Biochemist: The target is ATP synthase subunit delta from Bacteroidota, possibly just one domain of it: MLRETRVASRYAKSFIGLCIDQGKLEEAYNDMSLIVDTCAGSKELKLLLKSPIIKPEKKVKVFKEVFSKHIGTLSNTFISIITKHGRENYLAEIAIQFQQQYKEHKKIITAIVSSAAGLDENIRSAVLKTIEDSVKSEVELLEKKNEKLIGGLVIRIGDKQYDASIQRSINDLKKTFNQRHFTAN

The starting design is a 67-residue minibinder: QNEFFYLPENNPEAKQEISDFFASGYPSDKEIEEFFKELFKGTKYGEELQKRYAKVYIKLERLLRDI

Backbone model:
């Protein structure tokens, strides 16, 4: 585990614990997800977060403009406090760690599904149900497009990978998930 | 006063006032308590709600300071 991830994990652990105690967990999860998405989509915000020259008060004003109207009071204040303490450079990683700890708390399993062209809704629902039935937990399906795939689906759960060729029927795919015919990577 | 001021989550001005209070300085537990007492001044919410809000934000400040 990288040092940055370990520090961010401690901040996330403290914040998620308070959010759970206050019945604000779902709101905070949505807020942390917005932070992750916003940071991923803004080079300028990433540069601001890492700047050692910009004063904390100025960073807080920018965070107000970007986030304040879209997140809850507890999350908004959390950002202000970590910025006051000089920890705002970890904000994106803290939000990512919060999402991970949320999923662990809810016992949600993440499955990454790669396909050449994406999934239509019928196939997506069938894949989701098949994975949920196999792992016996709620599953978050993350879809990725990989144009280098000739066809079929590659499914990753944790460090395991499952490959379902385009020549397999829905029934064969369902049996493959249950019997683990895939080659692990 | 208006209902949005009573519930900071529903009042943008109150939400920002809380964030601004914590954005600078290192307030003591007593200073945090007085802040929420003043924030609820002129509202229908009594001492218990004031104390509940103060406890949440005292805990937030302490948790993040100790990391």
């Amino acid at each position: 585990m990288l040092r940055e991830t370990r520090v961010a994990s401690r901040y996330a652990k403290s914040f998620i614990g308070l959010c759970i105690d206050q019945g604000k967990l779902e709101e905070a999860y949505n807020d942390m997800s917005l932070i992750v998405d916003t940071c991923a989509g803004s080079k300028e915000l990433k540069l601001l977060l890492k700047s050692p020259i910009i004063k904390p008060e100025k960073k807080v004003k920018v965070f107000k403009e970007v986030f304040s109207k879209h997140i809850g009071t507890l999350s908004n204040t959390f950002i202000s406090i970590i910025t006051k303490h000089g920890r705002e450079n970890y904000l994106a990683e803290i939000a990512i760690q919060f999402q991970q700890q949320y999923k662990e708390h809810k016992k949600i399993i993440t499955a990454i599904v790669s396909s050449a062209a994406g999934l239509d809704e019928n196939i997506r629902s069938a894949v989701l149900k098949t994975i949920e039935d196999s792992v016996k937990s709620e599953v978050e399906l993350l879809e990725k497009k990989n144009e280098k795939l000739i066809g079929g689906l590659v499914i990753r759960i944790g460090d395991k990978q499952y490959d379902a060729s385009i020549q397999r029927s829905i029934n064969d795919l369902k049996k493959t998930f249950n019997q683990r015919h895939f080659t692990a990577n | 006063q208006n209902e949005f001021f009573y519930l900071p989550e529903n009042n943008p001005e109150a939400k920002q006032e809380i964030s601004d209070f914590f954005a600078s300085g290192y307030p003591s537990d007593k200073e945090i308590e007085e802040f929420f007492k003043e924030l609820f001044k002129g509202t229908k919410y009594g001492e218990e709600l004031q104390k509940r809000y103060a406890k949440v934000y005292i805990k937030l400040e302490r948790l993040l300071r100790d990391i």

How does it sit?

Structural biologist: Its first and third helices lie against a mostly helical site, covering nonpolar target residues such as F15, L18, F78 and I81, with polar contacts nearby. Every structure and effect here is a prediction, with no binding measurements behind it.

Biochemist: Binder F22, in helix 1, rests on target T77 and I81, and its backbone hydrogen-bonds to K84. Binder L64, in helix 3, meets target Y11, F78 and I81. If F22L and L64K were made, would binding suffer?

Structural biologist: Yes, predicted binding suffers badly, and the mutant has no reliable placement. Shrinking a ring and putting charge against a nonpolar surface could both hurt, but their effects can't be separated.

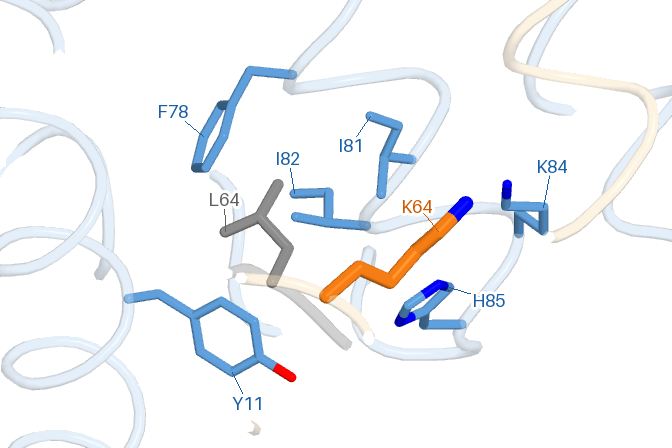
L64K overlaid on the baseline pose near target Y11, F78 and I81, with the old side chain gray, the new one orange and target residues blue. These views use one predicted model apiece and draw its polar contacts as dashes; the discussion ignores those that don't recur across predictions.

Biochemist: Binder K59, in helix 3, lies against target L18 and forms a salt bridge with D21. Does the K59I mutant still hold on as well?

Structural biologist: No, it is predicted to hold less well. Isoleucine keeps the L18 contact, and binder V56 and L63 pick up target L18 and S14, respectively. That apparently doesn't repay the lost charge pair.

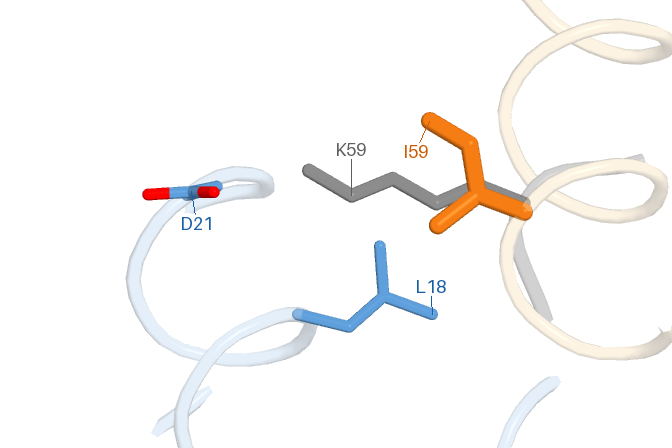
K59I beside target L18 and D21.

Biochemist: In binder helix 1, Q16 touches target K64 and hydrogen-bonds to S68, while A23 touches target V60. With Q16I and A23G, should we expect improvement?

Structural biologist: No, expect a steep decline, with no dependable pose. Isoleucine's side chain can't hydrogen-bond, and glycine removes a methyl and tends to loosen helices. Either could be responsible.

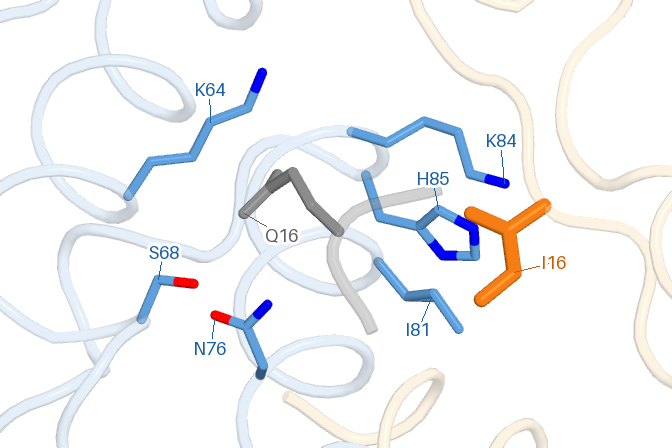
Q16I overlaid on the baseline pose near target K64, S68 and N76.

Biochemist: Back to binder K59, with its partners L18 and D21 on the target. Does K59V bind better?

Structural biologist: No, predicted binding is much worse. Valine only grazes L18. Losing that packing as well as the charge may explain why it falls further than isoleucine.

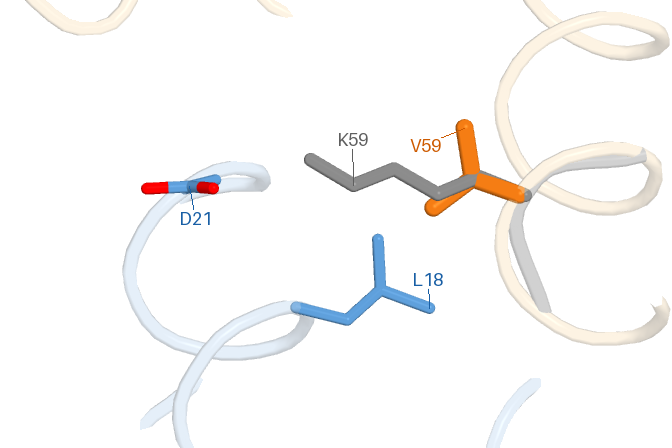
K59V beside target L18 and D21.

Biochemist: Binder L60, in helix 3, nestles among target F15, L18, T77, F78 and I81. Would L60F hurt binding?

Structural biologist: Yes, severely, in the prediction. Phenylalanine reaches the same residues, and binder E9 gains packing against target K24, but binder A23 loses target V60 and binder K59 loses L18. The bulkier ring may shift the whole fit.

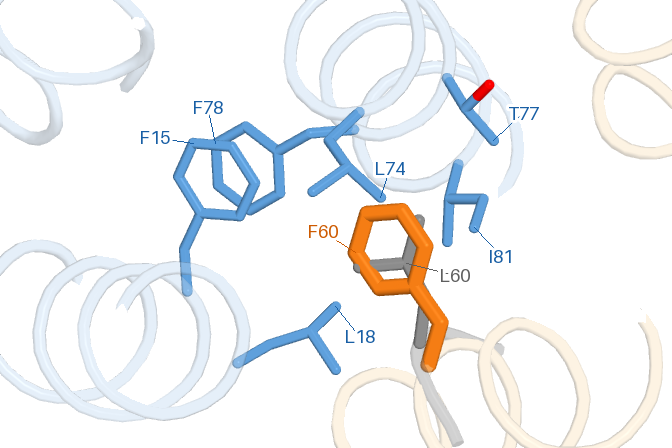
L60F among target F15, L18, T77, F78 and I81.

Biochemist: Binder K15, in helix 1, hydrogen-bonds to the backbone of target S68 and I71 and leans on T73. Does K15M hold on as well?

Structural biologist: No, its computed hold is far weaker, and its position is uncertain. Methionine is long too, but lacks the amino group that probably anchors lysine to those backbone carbonyls.

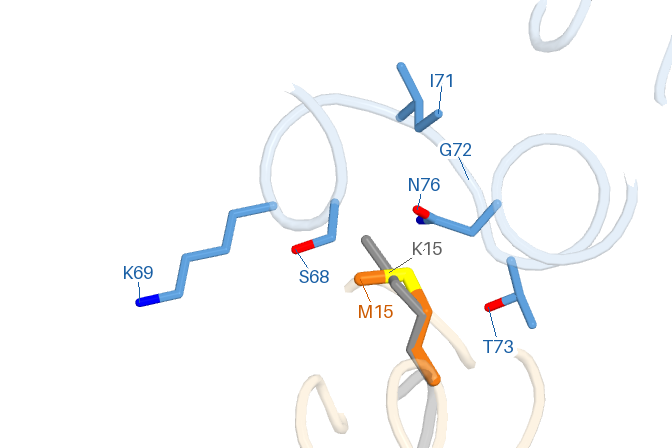
K15M near target S68, I71 and T73.

Biochemist: Binder F22 again, whose ring covers target T77 and I81. If we introduced F22E, should we expect improvement?

Structural biologist: No, expect a large decline. No trustworthy pose emerges, likely because a carboxylate is costly to bury where the ring sat.

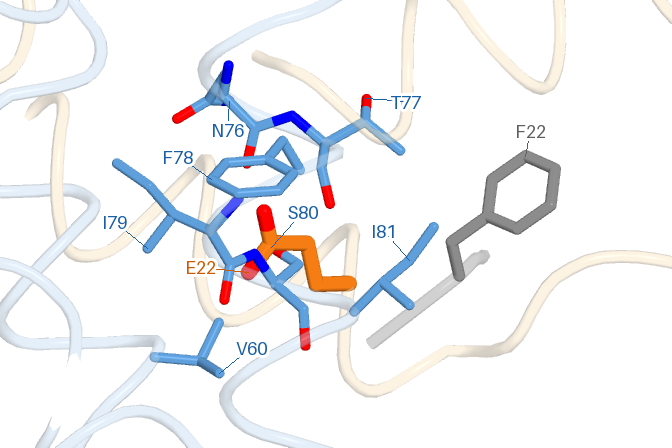
F22E overlaid on the baseline pose near target T77, S80 and I81.

Biochemist: Binder Y57, in helix 3, sits against target L74 and T77. Does Y57E raise binding?

Structural biologist: No, predicted binding drops sharply, without a convincing pose. Glutamate presumably can't replace a broad ring against that leucine.

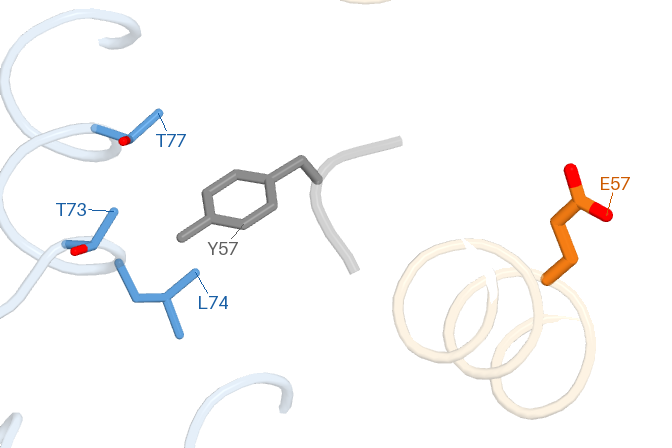
Y57E overlaid on the baseline pose near target T73, L74 and T77.

Biochemist: Binder S19, in helix 1, hydrogen-bonds to target N76 and S80. Binder R52, in helix 3, has no stable contact. Would binding suffer with S19A and R52E?

Structural biologist: No, it is predicted to improve, so this becomes the baseline. A19 hydrogen-bonds to S80 through its backbone, binder Q16 gains a hydrogen bond to N76, and E52 stays unengaged. Binder I18 and R65 lose target T73 and H85, respectively. Alanine may steady the helix, but neither edit can be credited alone.

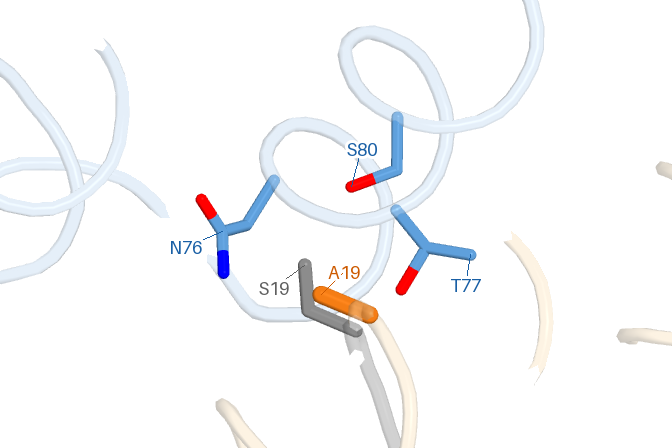
S19A beside target N76, T77 and S80.

Biochemist: Binder I67, at the chain's end, touches target R10 and Y11. Does I67W hold on as well as that baseline?

Structural biologist: No, the modelled hold weakens. Tryptophan keeps both partners, but a hydrogen bond the baseline makes from binder L64's backbone to target H85 disappears. Perhaps the bulk displaces the helix end.

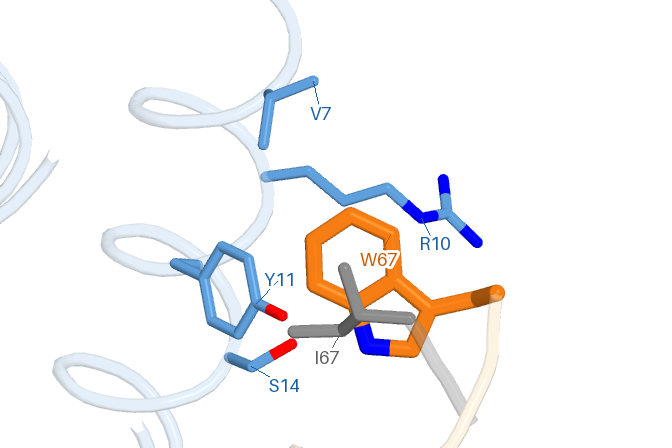
I67W beside target R10 and Y11.

Biochemist: Target K84 hydrogen-bonds to the backbone of binder G25, in a loop, and forms a salt bridge with binder E61, in helix 3. Should we expect G25Q with E61Q to help?

Structural biologist: No, expect a major decline. Q25 merely brushes K84, and Q61 brushes I81. The hydrogen bonds from binder Q16 to N76 and binder L64 to H85 also go. Releasing K84 from both partners is the likely cause, though each edit's share is unknown.

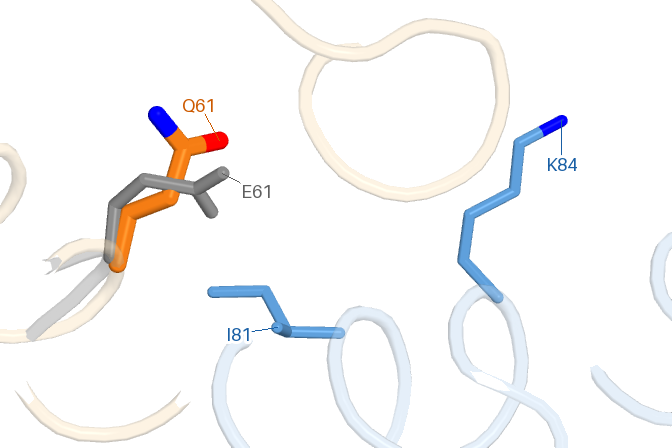
E61Q near target I81 and K84.

Biochemist: Binder Y57 still lies on target L74 and T77. Does Y57F bind better?

Structural biologist: Yes, predicted binding goes up, and this is now the baseline. F57 keeps both contacts and adds target T73, which binder I18 also regains. Without the hydroxyl, the ring seems to settle more closely.

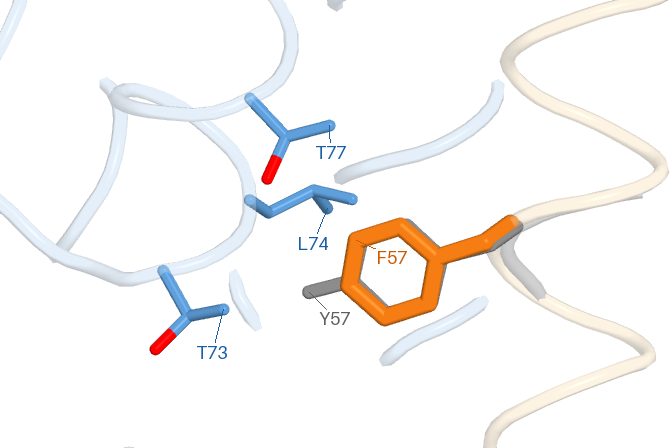
Y57F against target T73, L74 and T77.

Biochemist: Binder P8, in a loop, just skims target T73, while binder F57 covers T73, L74 and T77. Would P8S with F57L hurt?

Structural biologist: Yes, predicted binding suffers greatly, and the placement becomes unreliable. Leucine may cover too little surface, or serine may loosen the loop; this mutant can't distinguish them.

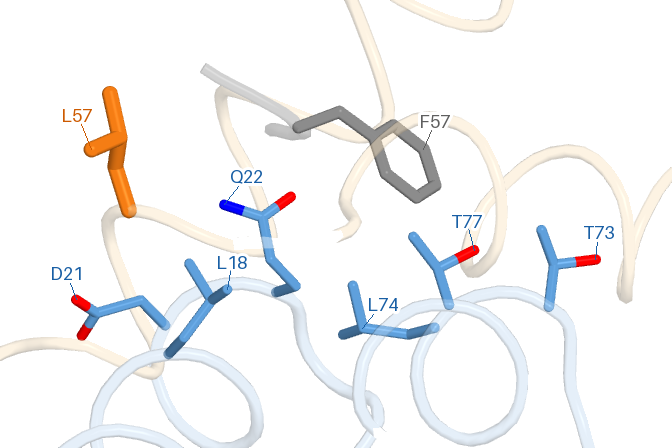
F57L overlaid on the baseline pose near target T73, L74 and T77.

Biochemist: Consider binder L60 again, enclosed by target F15, L18, T77, F78 and I81. Does L60D hold on as well?

Structural biologist: No, it is predicted to hold far less well, with no credible pose. Aspartate would probably underfill that hydrophobic pocket and bury a charge.

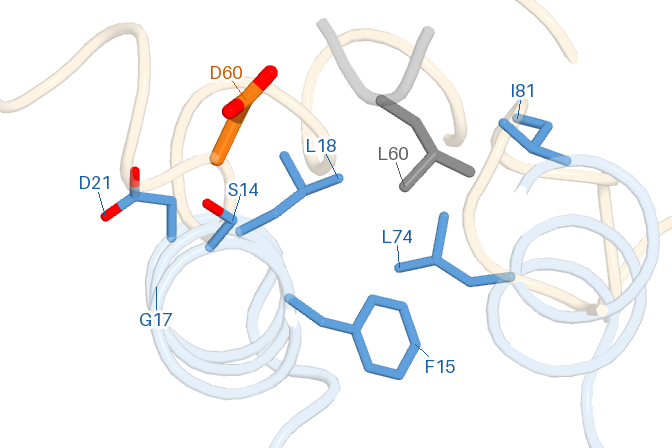
L60D overlaid on the baseline pose near target F15, L18 and I81.

Biochemist: Neither binder Y45, in a loop, nor D66, in helix 3, steadily touches the target. With Y45D and D66N, should we expect improvement?

Structural biologist: Yes, improvement is expected, and both edits join the baseline. Neither new residue engages the target, though binder K15 gains packing on target N76, and binder Y26 on K84. The contacts don't explain how, or which edit matters.

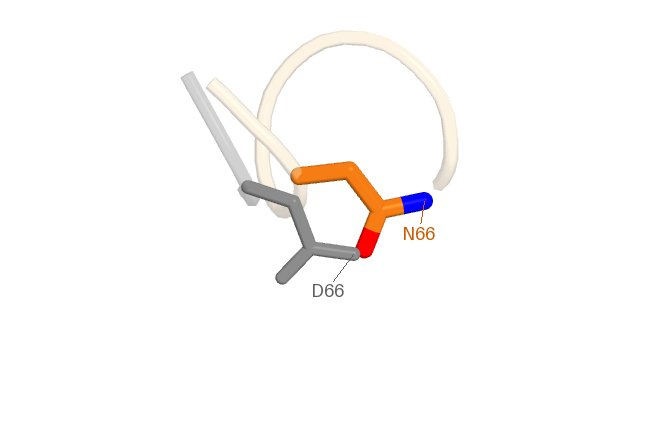
D66N, with no target residue close enough to draw.

Biochemist: Which design comes out best overall?

Structural biologist: That one, carrying S19A, Y45D, R52E, Y57F and D66N. It has a confident modelled interface and is predicted to bind far better than the start: QNEFFYLPENNPEAKQEIADFFASGYPSDKEIEEFFKELFKGTKDGEELQKEYAKVFIKLERLLRNI

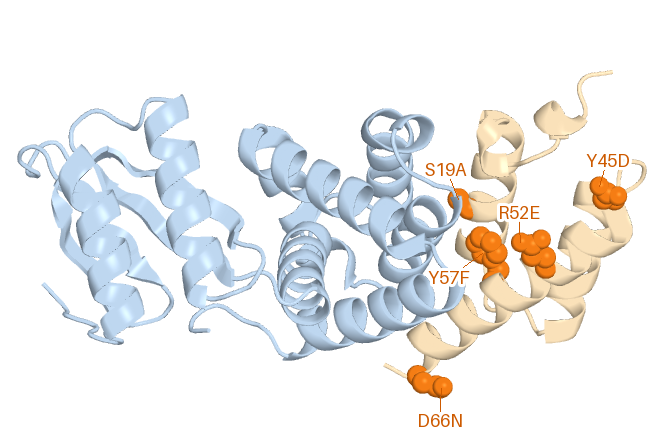
The final complex, with the target pale blue, the binder pale orange and side chains that differ from the start as orange spheres.

Biochemist: So what does this target want from a binder?

Structural biologist: The predictions favor a closely fitted hydrophobic center. That means leucine at binder 60 in the pocket around target F15 and F78, phenylalanine at 57 over T73, L74 and T77, and phenylalanine at 22 on T77 and I81. Binder L64 extends that surface, though it was only changed alongside another edit.

Around the center, they favor binder K15 reaching the target backbone at S68 and I71, and lysine at 59 along L18, even though the final model lacks its D21 salt bridge. With evidence only from paired edits, they also support keeping binder Q16 for target S68 and N76, and binder G25 and E61 for target K84. They disfavor acids at binder 22, 57 or 60, bulky rings at 60 or 67, and nonpolar replacements for K15 or K59.